# Fitting a nanobody to a bacterial SH3 domain-containing protein

How can a binder grip a surface of small hydrophobic side chains, exposed backbone and scattered charge? Nonpolar patches call for a close fit, while polar groups need partners to replace the water they lose. This is the problem posed by a site on an SH3 domain-containing protein from Sphingomonadales.

Target sequence, possibly a single domain: MRLADRVFAPHYAAPVLMVVSRATALRAARESDSDVRTGLVPGDVFEVFELAGGNAWGKAPGCGLVGYLDETALVRASS

Starting nanobody: QVQLVESGGGLVQAGGSLRLSCVVSGSISDYSLIGWYRQAPGKQRELVAAILSGGRLVYVDSVKGRFTISKDNAKKTVYLQMNSLKPEDTADYFCNLRDDDYYENQVWGQGTQVTVSS

Computed backbone of the complex, before any changes:
Amino acid sequence: MRLADRVFAPHYAAPVLMVVSRATALRAARESDSDVRTGLVPGDVFEVFELAGGNAWGKAPGCGLVGYLDETALVRASS
Amino acid sequence: QVQLVESGGGLVQAGGSLRLSCVVSGSISDYSLIGWYRQAPGKQRELVAAILSGGRLVYVDSVKGRFTISKDNAKKTVYLQMNSLKPEDTADYFCNLRDDDYYENQVWGQGTQVTVSS
């Protein structure tokens, strides 16, 4: 069961905070032609759970949506 | 209402330096992101550098090591020191304040033009 799997899943590592550097699409899946959930604009914060295959998978806390975006549209905050 | 006024732009030769200033007026409280953005003709606006809540700094790769963002809280001013300028840095530069990582409350300045000649 999907909900039970979510409830019993191991605790995820803390997400990495990044900032959108150029307009980009938050997509439903890894494929570049998958459905667009929303557009993100420069300055938007994105909480990254995973970087893989040229994508960042994470959450846009401003709108509450989760999805995939082109990792080249993100920059990491430094100390 | 908060207002932002950018200054310090101009014409400079490649390899040169400029310092941009963004003076914040009006009442300011807890803005969580302060940043510089740029837009070249026919291109989309892009982030250049930002100061996040907690003081963490963000730079896009194309400016790392050349540009420095800073602020002076007493003067309510945000700076962008731009060194080793390249023709590719030519753009209108805009200051922006955001209250939060939510999309609702942000303020833009009018921009200041930077032109880097080869």

All structures and outcomes here are computed predictions, not measurements. Each round edits the incumbent, the best design so far, and is judged against it. Numbering runs sequentially along each chain rather than by an antibody scheme, and residues belong to the binder unless marked as the target's.

## Round 1: R56V

Problem: R56, in CDR2, rests against target L17 and A77. What happens when it becomes a short, branched valine?

Solution: Predicted affinity decreases sharply, and the starting design stays. The variant cannot be placed reliably on the target. Arginine's reach may matter, since its long side chain offers nonpolar contact as well as charge.

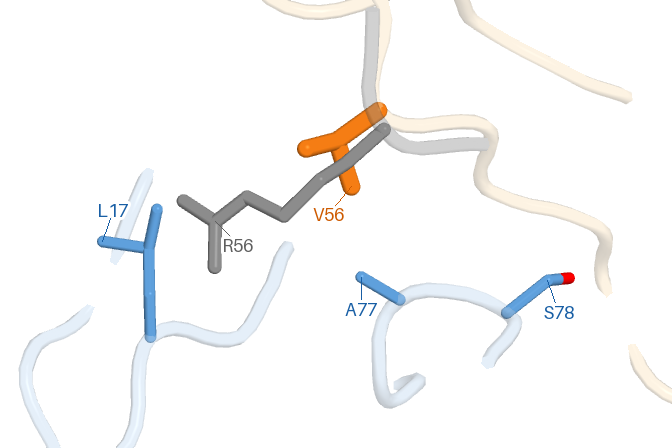
R56V beside target L17, A77 and S78, with the old side chain gray, the new one orange and target residues blue. Here and below, any dashes link polar atoms that lie close in one sampled model; a bond that most other predictions lack is treated as absent in the text.

## Round 2: V58A

Problem: V58, in CDR2, touches target V19, V75 and A77. How does a smaller alanine fare?

Solution: The modelled interface improves, and V58A is carried forward. A58 itself touches only target A77, but L52 now reaches that residue too, and R56 meets target S78. Despite losses at L57 and Y103, less bulk may let CDR2 settle more comfortably.

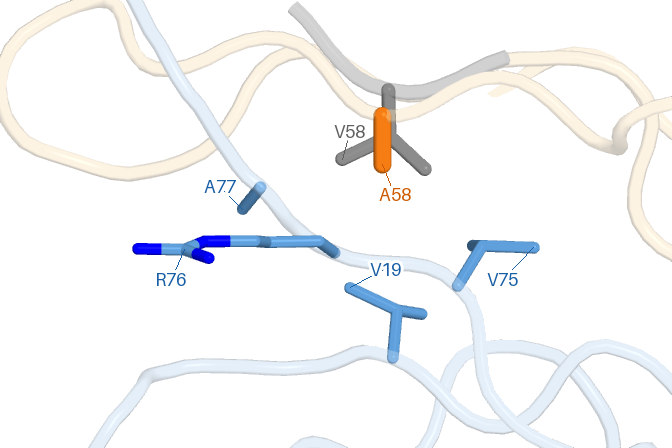
V58A with target V19, V75, R76 and A77.

## Round 3: L33I, R56V, A58W

Problem: L33, in CDR1, touches target G43; R56 meets target L17, A77 and S78; A58 contacts target A77. What follows from isoleucine, valine and tryptophan here?

Solution: The combination is expected to hurt badly and is dropped. No dependable binding arrangement emerges. R56V is already damaging alone, so any crowding by tryptophan remains conjecture.

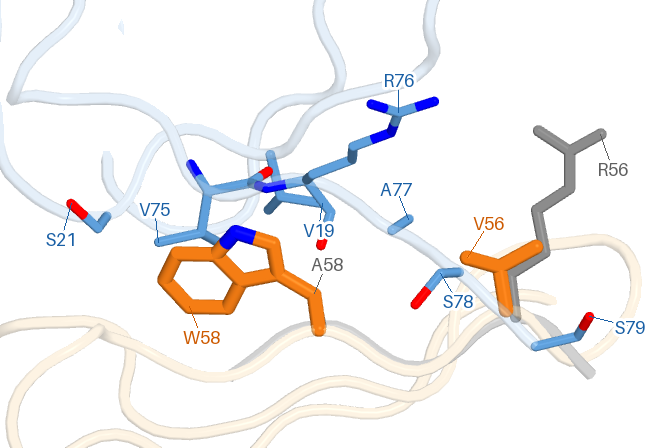
A58W and R56V, overlaid on the earlier design's pose, near target V19, V75, A77 and S78.

## Round 4: Y102V

Problem: Y102, in CDR3, lies against target G62. How does exchanging its ring for valine affect the interface?

Solution: Predicted affinity is essentially unchanged, so the incumbent stands. V102 makes no lasting target contact, suggesting that the ring contributes little.

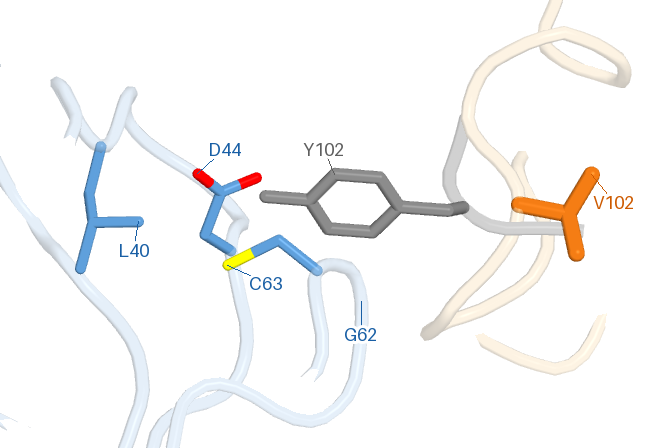
Y102V near target D44, G62 and C63.

## Round 5: Y31F, S32F, Y103R

Problem: Y31 and S32, in CDR1, have no persistent target contact, while Y103, in CDR3, touches target D44. What do two phenylalanines and an arginine do?

Solution: Predicted affinity increases, and all three edits join the incumbent. F31 stays out of contact, but F32 meets target V45. R103 forms a salt bridge with target D44, touches target V41 and hydrogen-bonds to the target's G39 backbone. R98 and D101 also gain hydrogen bonds, to the backbone of target G43 and G62 respectively. Both nonpolar contact and charge pairing could contribute, but no edit is isolated.

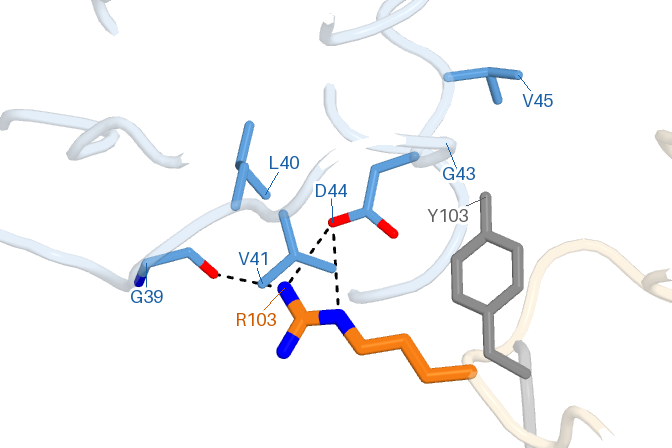
Y103R with target G39, V41 and D44.

## Round 6: F32I

Problem: F32 leans on target V45. How does isoleucine, hydrophobic but not aromatic, compare?

Solution: The modelled interface holds about level, and F32 stays. I32 only grazes target V45, L33 gains contact with target G43, and D101 and Y102 lose interactions with target G62. The ring seems dispensable.

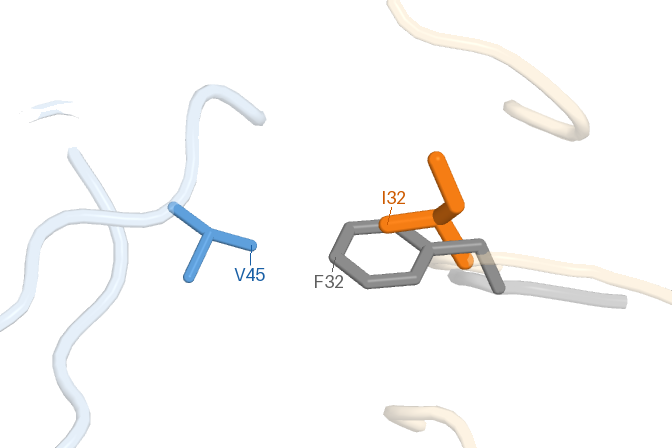
F32I beside target V45.

## Round 7: L33I, L57M, Y59H

Problem: L33 touches target V19. In CDR2, L57 makes a backbone-to-backbone hydrogen bond with target S78, and Y59 brushes target V75. What comes of isoleucine, methionine and histidine?

Solution: Little difference in binding is expected, and none is kept. I33 touches target V19 and G43, M57 preserves the bond, and H59 remains marginal. The tolerance at 57 plausibly reflects a bond that uses no side-chain atoms.

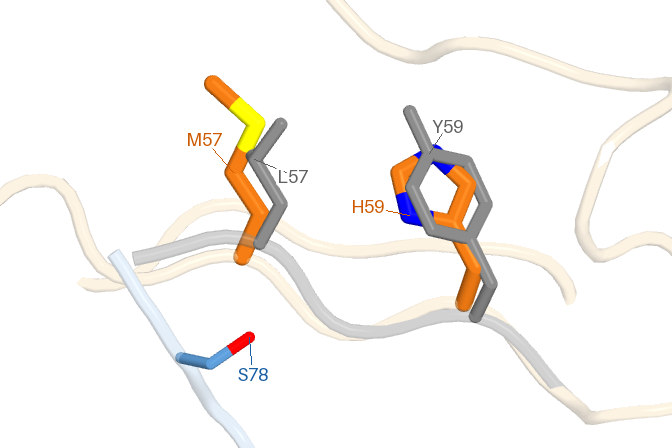
L57M and Y59H with target S78.

## Round 8: F32D, L57T, R103Y

Problem: F32 contacts target V45, L57 pairs with the backbone of target S78, and R103 engages target G39, V41 and D44. How do aspartate, threonine and tyrosine perform?

Solution: The modelled interface deteriorates greatly, leaving the incumbent in place. D32 loses target V45, T57 keeps its backbone pairing, and Y103 hydrogen-bonds to target D44 without a salt bridge. R98 and D101 lose their bonds to target backbone. A more negative binder may suit this site poorly, though the edits cannot be separated.

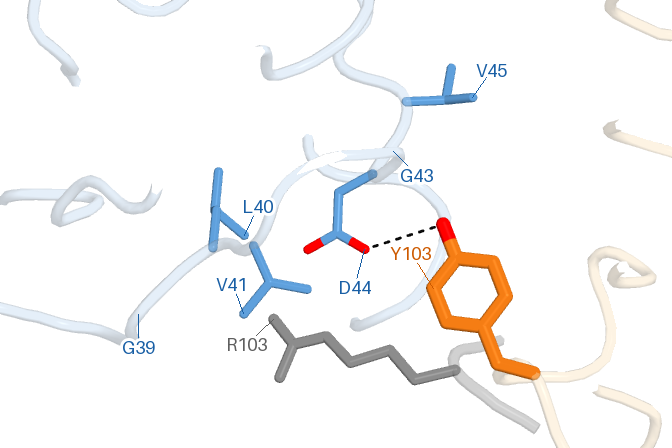
R103Y among target G39, V41 and D44.

## Round 9: R98E

Problem: R98, in CDR3, forms a salt bridge with target D44 and both touches target G43 and hydrogen-bonds to its backbone. What does reversing the charge do?

Solution: R98E is expected to hurt severely and is discarded. E98 puts negative charge near target D44, while D101 loses target G62 and R103 loses target V41. Repulsion and the missing salt bridge probably unsettle the loop.

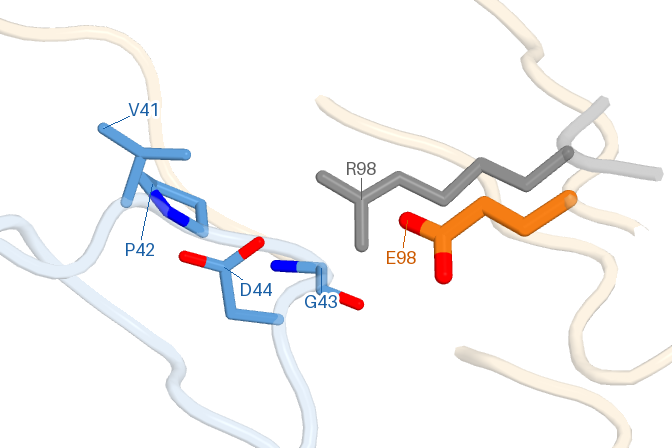
R98E near target G43 and D44.

## Round 10: L52F, R98Y, D101T

Problem: L52, in CDR2, covers target L17, V19 and A77. R98 engages target G43 and D44, while D101 touches target P61 and hydrogen-bonds to the target's G62 backbone. What happens with phenylalanine, tyrosine and threonine?

Solution: Predicted affinity decreases steeply, and the set is rejected. The complex has no trustworthy geometry. Losing R98 is a plausible cause, but the other edits may contribute.

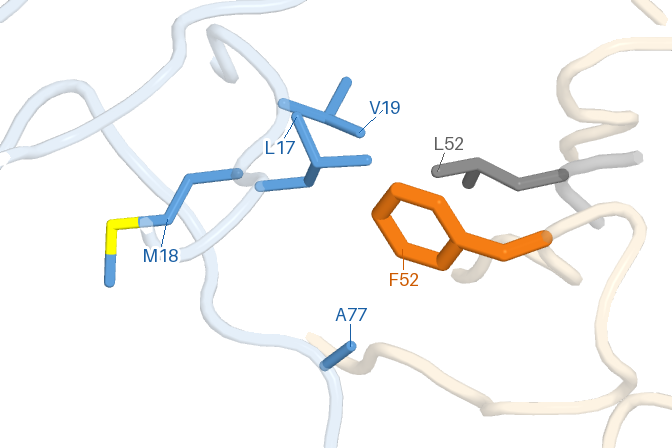
L52F with target L17, V19 and A77.

## Round 11: R103P

Problem: R103 reaches target G39 and V41 and pairs with the charge of target D44. How does proline, rigid and uncharged, fare?

Solution: Predicted affinity hardly moves, and R103 is retained. P103 only skims target D44, and D101 loses its hydrogen bond to target G62. This salt bridge appears optional, perhaps because R98 already pairs with the same acid.

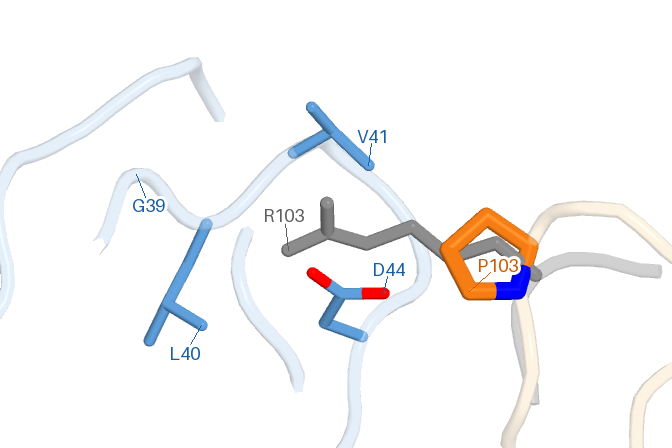
R103P near target G39, V41 and D44.

## Round 12: R98Y

Problem: R98 bonds to the target's G43 backbone and D44 carboxylate. What changes with tyrosine, a neutral hydrogen-bond donor, as the only edit?

Solution: The modelled interface deteriorates markedly, so R98 stays. Y98 touches target G43 and hydrogen-bonds to the target's P42 backbone, but the salt bridge disappears and D101 loses target G62. Hydrogen bonding apparently cannot replace the positive charge.

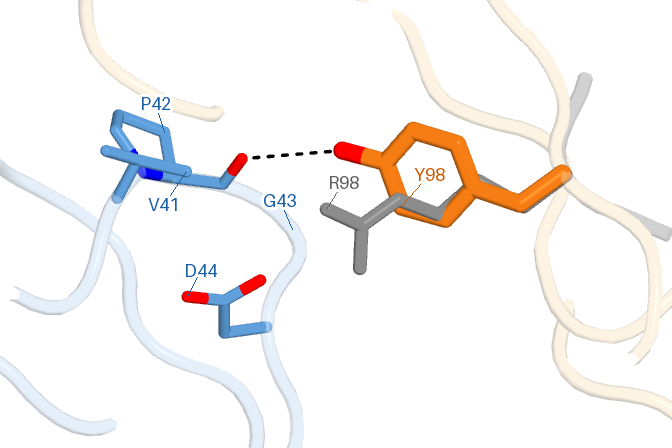
R98Y beside target P42, G43 and D44.

## Round 13: L33S

Problem: L33 sits against target V19. What is the effect of a small, polar serine?

Solution: The edit is expected to be roughly neutral and is not adopted. S33 has no consistent contact, and F32, L52 and D101 each lose an interaction. D100 takes over contact with target V45 from F32, which may partly compensate.

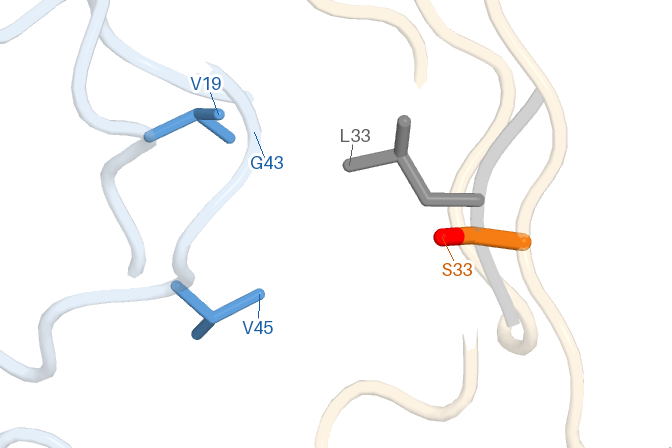
L33S with target V19, G43 and V45.

## Round 14: L33Y, L52V, Y59S

Problem: L33 meets target V19, L52 spans target L17, V19 and A77, and Y59 grazes target V75. How do tyrosine, valine and serine work together?

Solution: Predicted affinity decreases substantially, and the incumbent remains. Y33 touches target V45 and bonds to the target's G43 backbone, while S59 stays peripheral. V52 scarcely reaches leucine's partners, and F32 and V60 lose their contacts. Poorer coverage of the hydrophobic patch is a likely reason, although L52V is not isolated.

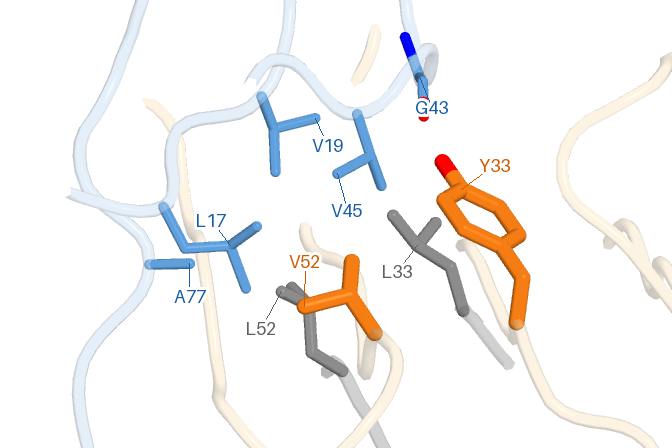
L52V and L33Y with target L17, V19, G43, V45 and A77.

## Round 15: A58D

Problem: A58 nestles against target A77. What does aspartate bring to this position?

Solution: A58D is expected to hurt considerably and is set aside. The binder finds no convincing placement. A carboxylate probably sheds water here without finding a partner among the nonpolar side chains.

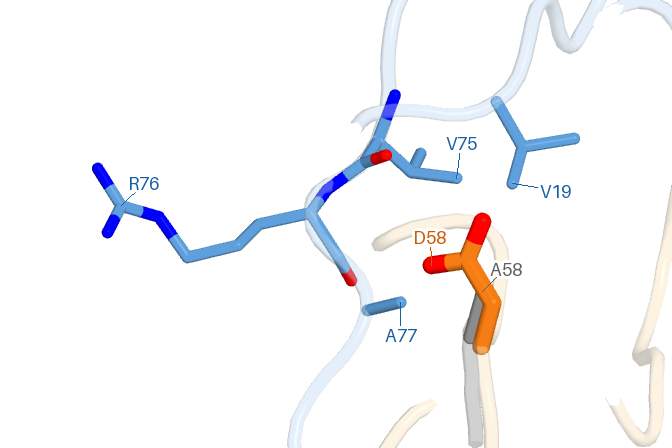
A58D, overlaid on the earlier design's pose, near target V19, V75, R76 and A77.

## Round 16: L33R, A58Y, Y102F

Problem: L33, A58 and Y102 touch target V19, A77 and G62 respectively. What results from arginine, tyrosine and phenylalanine?

Solution: The modelled interface deteriorates drastically, and the edits are dropped. How the chains meet becomes uncertain. Crowding at 58 would fit alanine's advantage over valine, but a charge at 33 could also be responsible.

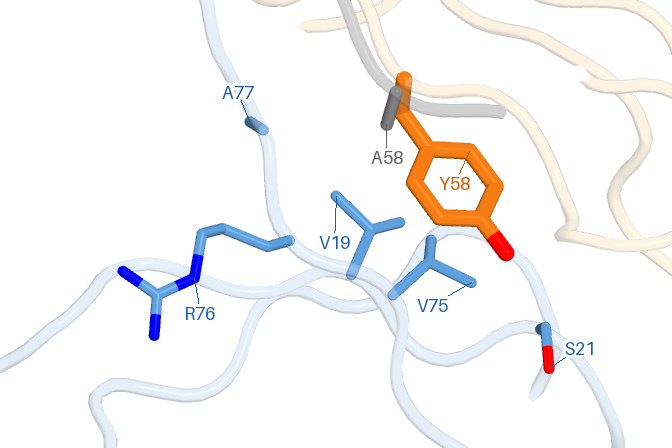
A58Y, overlaid on the earlier design's pose, near target V19, V75 and A77.

## Round 17: R98F

Problem: R98 lies along target G43 and pairs with target D44. How does a nonpolar phenylalanine compare?

Solution: Predicted affinity decreases dramatically, and the incumbent is kept. No reliable complex emerges. Like glutamate and tyrosine, phenylalanine lacks the positive charge this position seems to need.

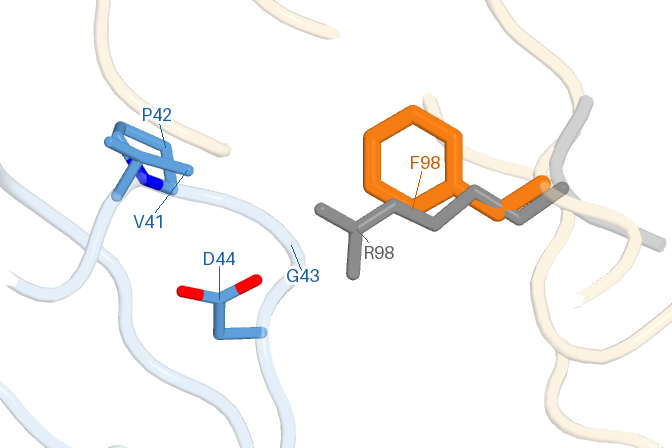
R98F near target P42, G43 and D44.

## Round 18: D101E

Problem: D101, in CDR3, touches target P61 and G62 and hydrogen-bonds to the latter's backbone. What happens when the acid grows by one methylene?

Solution: D101E is expected to help and enters the incumbent. E101 still touches both target residues but lacks the hydrogen bond. These contacts do not explain the gain.

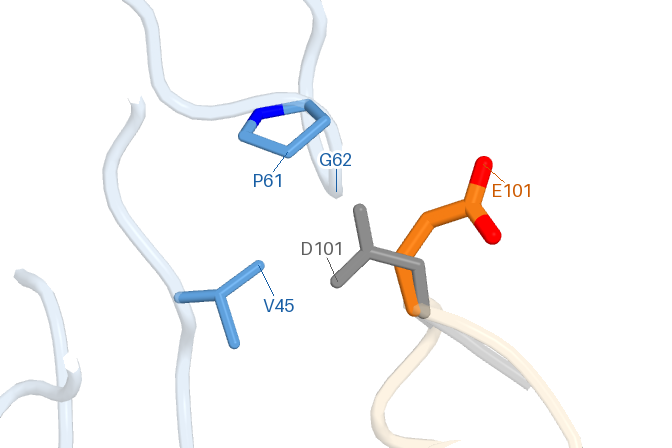
D101E with target V45, P61 and G62.

## What this target wants from a binder

The best design carries Y31F, S32F, V58A, D101E and Y103R, and its predicted affinity is far higher than at the start.

Final nanobody: QVQLVESGGGLVQAGGSLRLSCVVSGSISDFFLIGWYRQAPGKQRELVAAILSGGRLAYVDSVKGRFTISKDNAKKTVYLQMNSLKPEDTADYFCNLRDDEYRENQVWGQGTQVTVSS

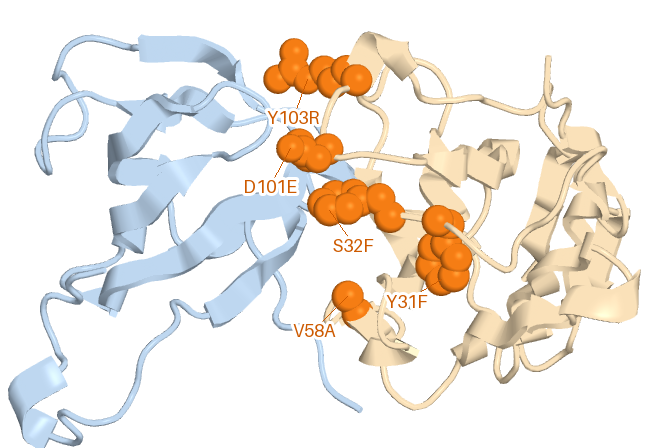
The final complex, with the target pale blue, the binder pale orange and side chains that differ from the start as orange spheres.

The predictions favor arginine at 98, pairing with target D44 and hydrogen-bonding to the target's P42 and G43 backbone. Over the target's hydrophobic patch, they favor small, nonpolar A58, long R56 and, less certainly, L52. Glutamate is preferred to aspartate at 101, beside target P61 and G62.

Framework Y37, L47 and V60 supply further modelled contacts but go untested, and L47 and L57 pair through their backbones with target S21 and S78. Positions 32, 33, 102 and 103 tolerate the single replacements tried.

The predictions argue against acidic or aromatic residues at 98, valine at 56 and aspartate at 58. Large rings at 58 also look unfavorable, though they appear only alongside other edits.